The target was a short chain dehydrogenase, or possibly one domain of it, with this sequence: MIGLYQPGYGVYAATKAAVEAMTHILAKELGSRRITVNAVAPGPVETRLFLEGKSEQQVRAIAAMNPFGRLGQPDDIAGIVAFLTGRDGGWVNGQVIRANGGVV

The site centred on a strand of the target, running from T36 to P42, with a helical surface on either side. One surface included A14, A18, V19, M22 and L26, and the other P74, I77, A78, V81 and L84.

The starting design was a minibinder of 79 residues: QNIRVIIAPFESEESLKAEKEPFAKAAREYAKKGKLIFFFVNSLEKVLRVYKKALEEVEKLEEEGKGEVRVIDIDLENQ

Modelled complex:
């Protein structure tokens, strides 16, 4: 979302910056214990809660903003969580990962 | 010990409610092979609390012998 630095988003932008800083620093502090720390920021994901209260047209409009023309699915997020928690993800540390299909 | 900490930022209470479920499902289904501490945060106050809570949960998980997923919503500590 290019709106991160727009009027009205100050608290959200500050929260995101704090998550990024905390992720980097906590990763450094826990690294000697072989613990990784990462942040995962999903975009809109098709869940019962996301769909609640939205018309089909509203959902399509949100999906259209994504380069893939669709909402994320739970498996799209599950895959990166599994990678980060598995053996192959152990060198990814201190990172903020936007897992959103490129919408931002 | 292969403890992994994942922090999931959300922009609002509504966004947190809408998006928390896929993260919780993923944490339960895919982290069985390791130890995972999963934080959901939607405010600066919650981010500041993550540091202390993460250290506490790491110590708990280091004492346990099998994969375990801890899904932590900071607001649940006020119950």
């Amino acid at each position: 979302m290019i709106g991160l630095y727009q009027p009205g988003y100050g608290v959200y932008a500050a929260t995101k910056a704090a998550v990024e800083a905390m992720t980097h620093i906590l990763a450094k502090e826990l690294g000697s214990r072989r613990i990784t720390v990462n942040a995962v920021a999903p975009g809109p994901v098709e869940t019962r809660l996301f769909l609640e209260g939205k018309s089909e047209q509203q959902v399509r409009a949100i999906a259209a903003m994504n380069p893939f023309g669709r909402l994320g699915q739970p498996d799209d997020i599950a895959g990166i969580v599994a990678f980060l928690t598995g053996r192959d993800g152990g060198w990814v540390n201190g990172q903020v990962i936007r897992a959103n299909g490129g919408v931002v | 010990q292969n403890i992994r900490v994942i922090i999931a930022p959300f922009e609002s209470e509504e966004s947190l409610k809408a998006e928390k479920e896929p993260f919780a499902k993923a944490a339960r289904e895919y982290a069985k092979k390791g130890k995972l501490i999963f934080f959901f945060v939607n405010s600066l106050e919650k981010v500041l609390r993550v540091y202390k809570k993460a250290l506490e949960e790491v110590e708990k998980l280091e004492e346990e012998g099998k994969g375990e997923v801890r899904v932590i919503d900071i607001d649940l500590e006020n119950q």

Its first strand paired with the target's strand through backbone hydrogen bonds. Its first helix lay against the surface around target V81, and its second against the surface around target M22. All structures and binding outcomes here came from computational prediction, and none was measured experimentally. Each trial was compared with the parent, meaning the best design up to that point, and every substitution was in the binder.

Trial 1 made V5K+A18L, and the modelled interaction became much weaker. In the parent, binder V5 had hydrogen-bonded through its backbone to target T36 and N38 and rested its side chain on V37, while binder A18 made a backbone hydrogen bond to target T47. The variant could not be placed reliably. A charge beside the nonpolar V37 was a plausible cause, but crowding by the leucine could not be excluded.

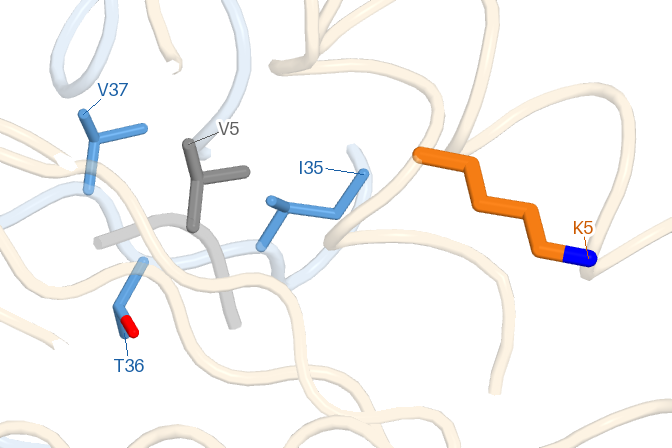
V5K laid onto the parent's pose near target I35, T36 and V37, with the old side chain gray, the new one orange and target residues blue. Each close-up shows one of several predicted models, with close polar atoms joined by dashes; the text counts only contacts that most of the models share.

With I7K+E11R in trial 2, the modelled interaction weakened. Binder I7 had continued the strand pairing at target N38 and V40, with its side chain against A39, and the loop residue E11 had touched target Y12. No dependable pose emerged. Lysine may have been costly to bury along the paired strands, though its effect was not separated from the charge reversal at position 11.

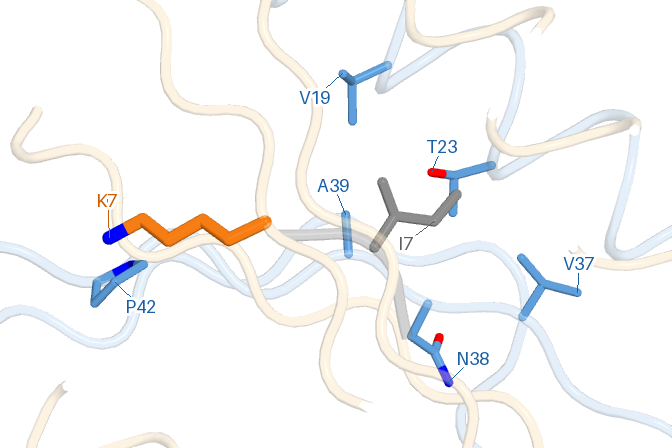
I7K laid onto the parent's pose, with target V19, V37, N38 and A39.

Trial 3, P22K+F23T in the first helix, left the modelled interaction essentially unchanged. Binder K22 kept the proline's contact with target P74 but lost T47. The phenylalanine at 23 had covered target V40, P42, I77 and V81, whereas threonine only grazed the last two. New contacts elsewhere, including binder I7 and V50 against target M22, may have offset that loss. The parent was retained.

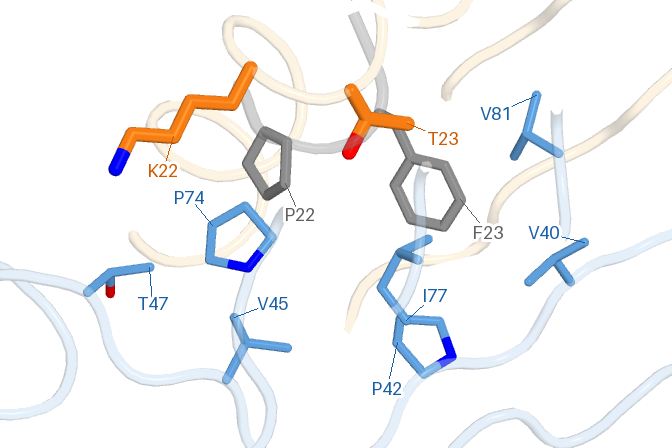
P22K and F23T among target V40, P42, T47, P74, I77 and V81.

Trial 4 introduced V5I+L44I, which made the modelled interaction much stronger. Binder I5 preserved the strand's hydrogen bonds and the contact with target V37, and now also reached I35. Isoleucine has valine's strand-favoring branched shape plus an extra carbon, which seemed to suit this nonpolar spot. In the second helix, binder I44 lay against target A14, where leucine had made a backbone hydrogen bond to T15. The trial did not separate their contributions, and both substitutions were carried forward.

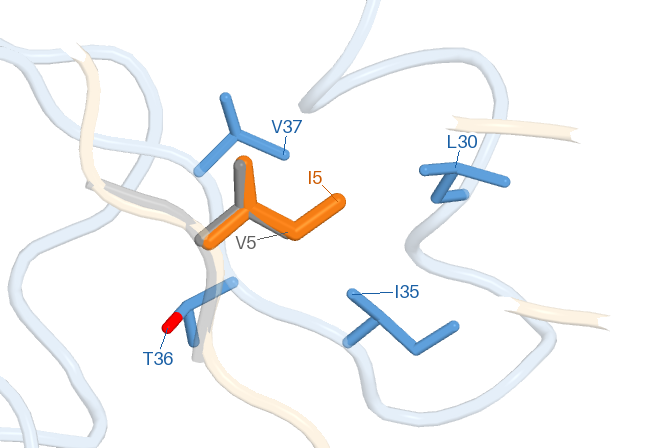
V5I beside target L30, I35, T36 and V37.

The modelled interaction grew weaker with E62P in trial 5. Binder E62, in the second helix, had formed a salt bridge with target R33, which the proline hardly reached. Binder V58 picked up contacts with target L30 and R33, evidently without compensating. Either the lost charge pair or proline's tendency to disrupt a helix could have been responsible.

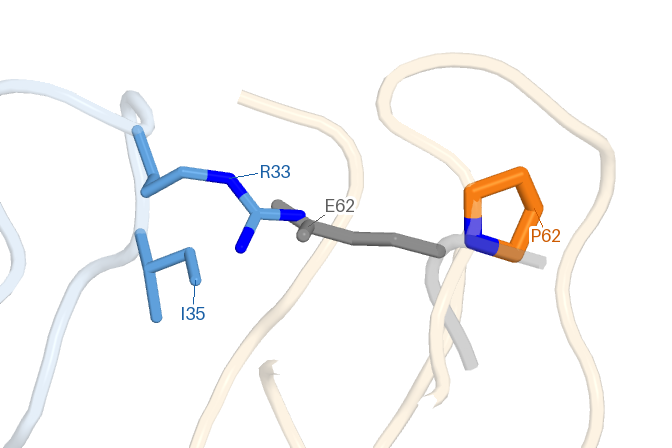
E62P near target R33 and I35.

R4Q, in trial 6, made no appreciable difference to the modelled interaction. The arginine, on the binder's first strand, had lain against target T36 and T85 and hydrogen-bonded to the backbone of L84 and G86. Glutamine kept the bond to L84 and the contact with T85. A long polar side chain thus appeared sufficient without a positive charge, but R4 stayed in the parent.

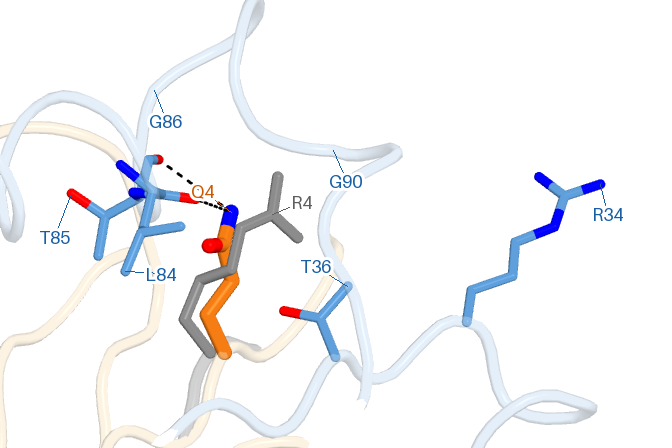
R4Q with target T36, L84, T85 and G86.

In trial 7, E19Q+P22I strengthened the modelled interaction. Binder E19 had only skirted the target loop around G43 to V45, while the neutral glutamine settled against P42. Binder I22 gave up proline's contact with target T47, kept P74 and added I77 and A78. Removing a charge near a largely nonpolar loop, covering more hydrophobic surface and relieving the first helix of a proline were all possible reasons. The pair went forward together, with neither substitution tested alone.

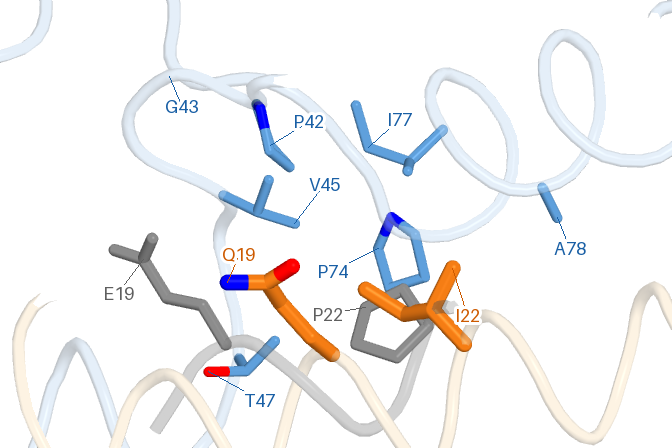
E19Q and P22I with target P42, G43, V45, P74, I77 and A78.

Trial 8 tested V47G, and the modelled interaction weakened sharply. From the second helix, binder V47 had nestled against target A18, V19 and M22. Glycine retained only a glancing contact with M22. Removing the side chain probably left a gap over this hydrophobic patch, and glycine's flexibility may also have loosened the helix.

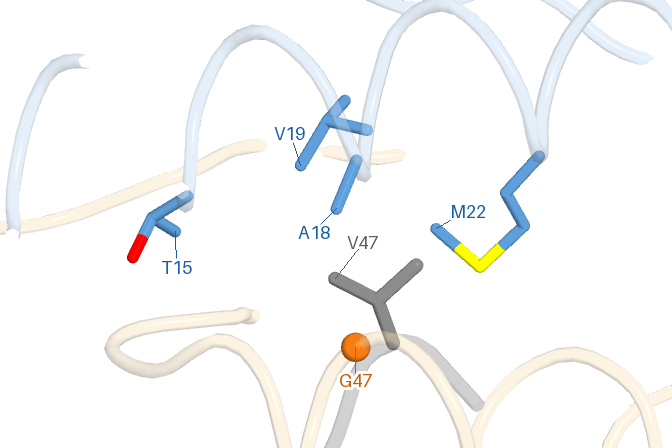
V47G facing target T15, A18, V19 and M22.

Trial 9 combined F10I+V58N and gave a far weaker modelled interaction. Binder F10, at the end of the first strand, had been marginally in touch with target Y12, and V58, in the second helix, had leaned on target I35. The variant's position on the target was uncertain. Asparagine would be a poor partner for the nonpolar I35, but losing the aromatic ring at 10 might also have mattered, perhaps within the binder's own fold.

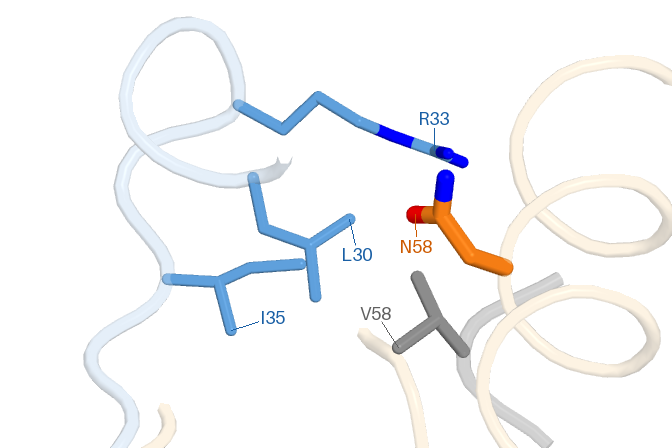
V58N laid onto the parent's pose near target L30, R33 and I35.

After A8G in trial 10, the modelled interaction was much weaker. Alanine and glycine alike only brushed target V40, so direct contact did not explain the result. The neighbors shifted, however: binder P9 lost target K16 and A41, and binder I7 exchanged target V19 for T23 and A39. Glycine may have made the pairing strand too flexible.

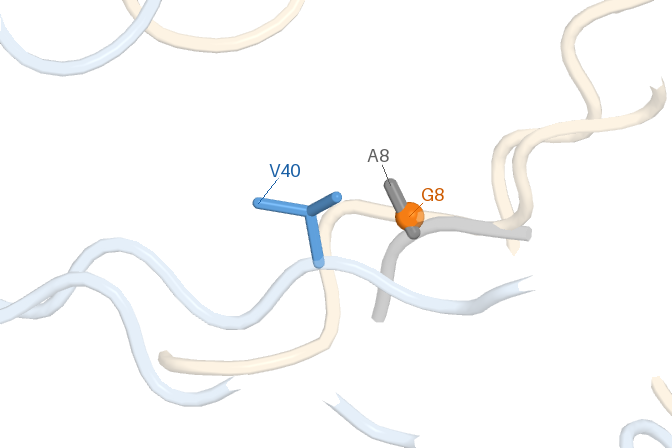
A8G next to target V40.

Trial 11 restored the starting valine with I5V, and the modelled interaction got weaker. The backbone bonds to target T36 and N38 and the contact with V37 survived, but the reach to I35 was gone. Farther away, binder P9 lost target A41 and binder I22 lost target A78. Because this substitution came alone, it supported a real contribution from I5 to the predicted gain in trial 4, although it left that of I44 unknown.

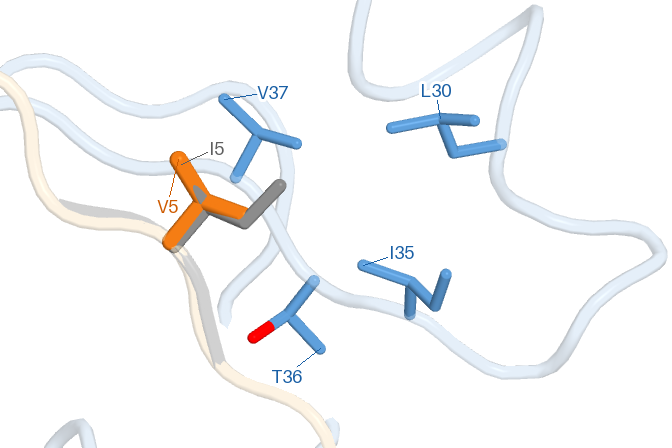
I5V beside target L30, I35, T36 and V37.

R4S+I5N followed in trial 12 and greatly weakened the modelled interaction. Binder R4 had contacted target T36 and T85, and I5 had covered target I35 and V37. With short polar residues at both strand positions, no trustworthy pose was found. Loss of the hydrophobic side chain at 5 fitted the other results there, but the serine could have shared the blame.

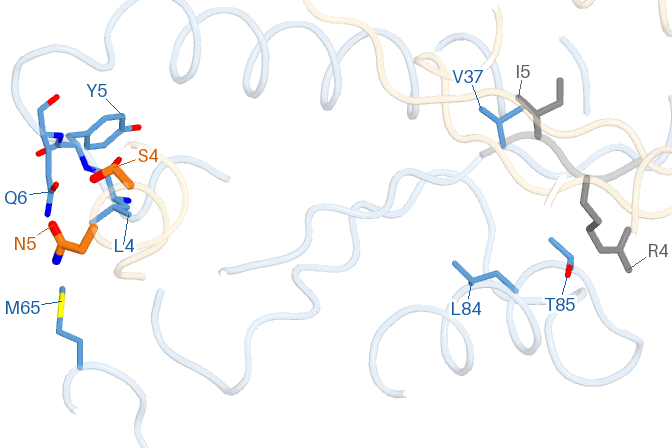
R4S and I5N laid onto the parent's pose, with target residues including V37, L84 and T85.

Trial 13 brought I5M+E11V, under which the modelled interaction became weaker. Binder M5 maintained the strand pairing and touched target V37, but like valine it missed I35. Binder V11 still met target Y12, as the glutamate had. This suggested that position 5 needed isoleucine's shape as well as its hydrophobicity, with the caveat that E11V was never tested alone.

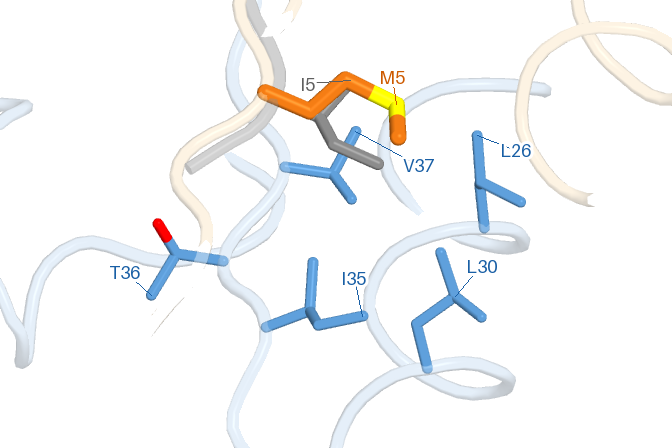
I5M among target L26, L30, I35, T36 and V37.

A weaker modelled interaction resulted from K17W in trial 14. Both lysine and tryptophan at this position in the first helix lay against target L49, so the large ring found no new partner. Elsewhere, binder I6, I7 and A18 lost target L84, V19 and T47, respectively, while a few other contacts formed. The bulk may have nudged the binder, but the contacts offered no clear cause.

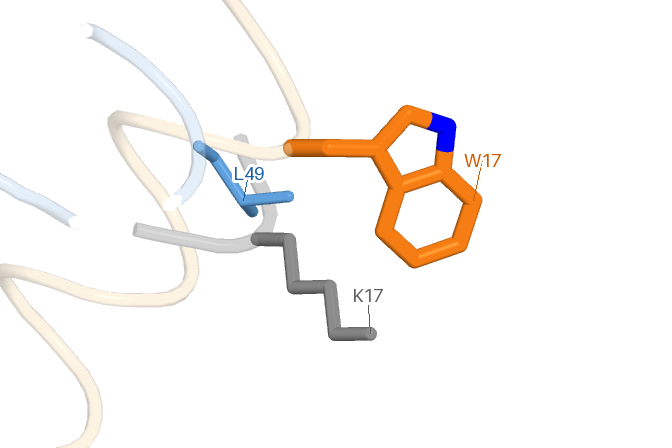
K17W against target L49.

Trial 15 paired A8V+V47I, and the modelled interaction held about level. Binder V8 lightly touched target V40 and P42, and I47 covered the same target residues as valine had, A18, V19 and M22. Both positions, where glycine had been costly, appeared to accept a slightly larger nonpolar side chain, unless opposing effects cancelled. Neither substitution was kept.

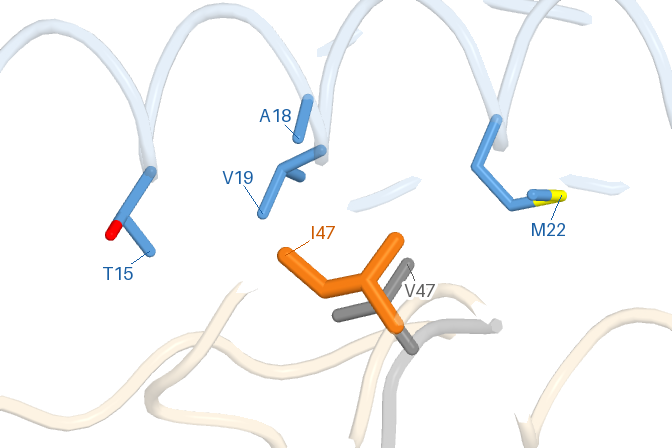
V47I facing target T15, A18, V19 and M22.

With L48V in trial 16, the modelled interaction stayed much the same. Leucine and valine at this second-helix position both had minimal contact with target M22, and the only addition was binder A54 against target L26. Position 48 seemed peripheral to the interface, and the parent kept its leucine.

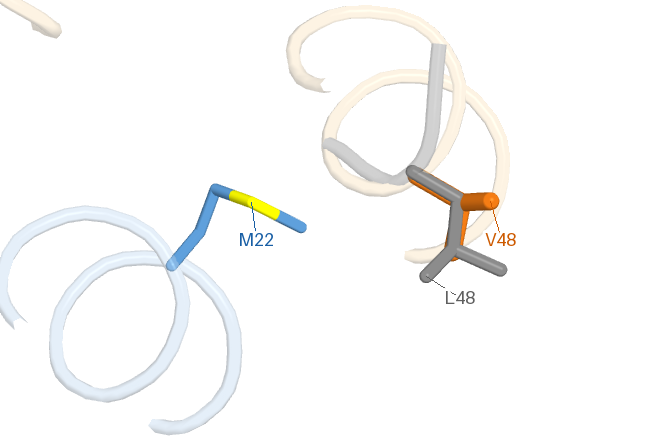
L48V near target M22.

Trial 17 made P9L, and the modelled interaction got stronger. Binder P9, in the first strand, had touched target K16 and A41. Leucine kept both, added Y12 and V19, and formed a backbone hydrogen bond with target V40. Proline lacks a backbone NH to donate, so replacing it probably extended the strand pairing while also filling more of the adjoining hydrophobic space. Binder F10 gained target P42, although binder I6 lost contact with target V40, V81 and T85. L9 joined the parent.

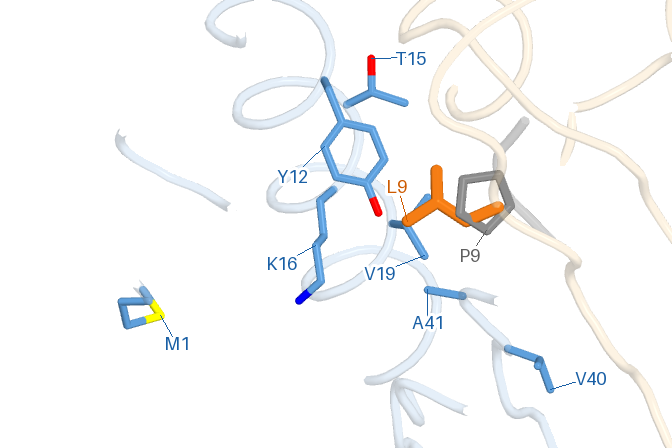
P9L among target Y12, K16, V19, V40 and A41.

I6L in trial 18 had little effect on the modelled interaction. On the first strand, binder I6 had rested on target L84, and leucine extended this to N38 and V81. Binder L9 meanwhile lost target V19. The wider contact at 6 brought no net predicted benefit, so the isoleucine remained.

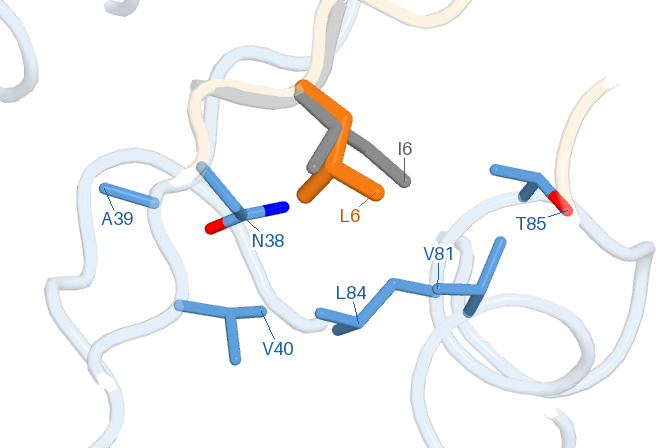
I6L with target N38, V40, V81 and L84.

Trial 19, Q1S+A54S, left the modelled interaction about where it was. The binder's terminal Q1 had no persistent target contact, and serine only skimmed target R33, R34 and I35. In the second helix, binder S54 sat closer against target L26 than alanine had, while binder L55 lost target L30 and binder I44 lost target T15. These small changes appeared to balance, and neither substitution was adopted.

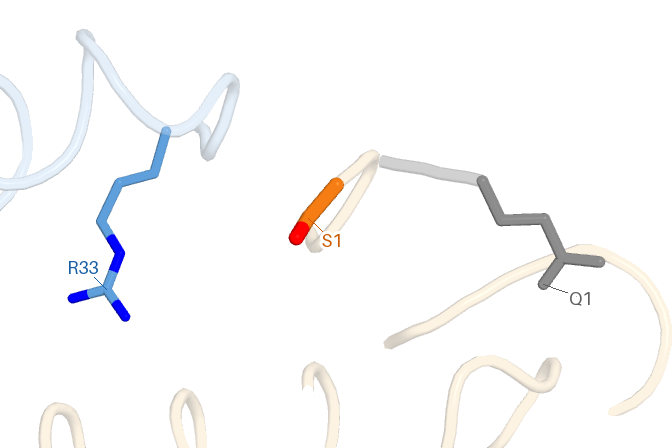
Q1S near target R33, with the parent laid onto the variant's pose.

The best design overall was the one from trial 17, carrying V5I+P9L+E19Q+P22I+L44I. Its modelled interaction was much stronger than that of the starting design, and its interface was predicted with confidence. Its sequence was: QNIRIIIALFESEESLKAQKEIFAKAAREYAKKGKLIFFFVNSIEKVLRVYKKALEEVEKLEEEGKGEVRVIDIDLENQ

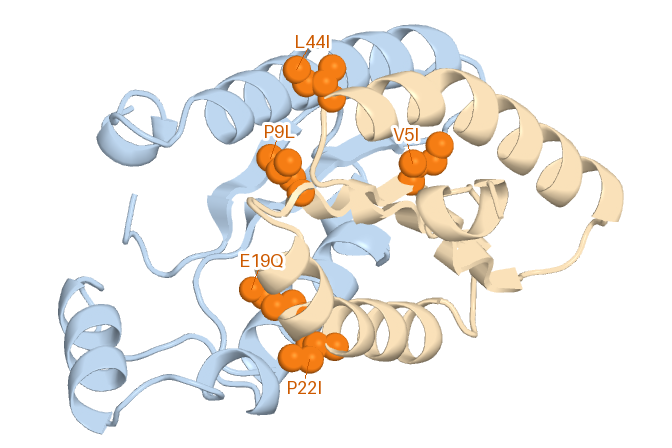
The final complex, with the target pale blue, the binder pale orange and side chains that differ from the start as orange spheres.

Taken together, the predictions favored a binder strand, at positions 3 to 9, paired with target T36, N38 and V40 and lined with well-fitting hydrophobic side chains. The clearest preferences were isoleucine at binder 5, spanning target I35 and V37, and leucine over proline at 9, supplying a backbone bond and reaching target Y12 and V19. Binder 47 needed a nonpolar side chain, valine or isoleucine, against target A18, V19 and M22, and glutamate was favored over proline at 62, opposite target R33. The predictions also favored Q19 together with I22, facing target P42, P74 and I77. Binder F23, Y51 and I44 contacted target V40, L26 and A14, respectively, but their individual worth was not established. Modest changes were tolerated at binder 1, 4, 6, 48 and 54.

The changes to avoid, according to the predictions, were glycine at binder 8 or 47, valine in place of isoleucine at 5, proline at 62 and tryptophan at 17. Charged or polar side chains at the hydrophobic positions 5, 7 and 58 also looked unfavorable, although that evidence came only from paired substitutions.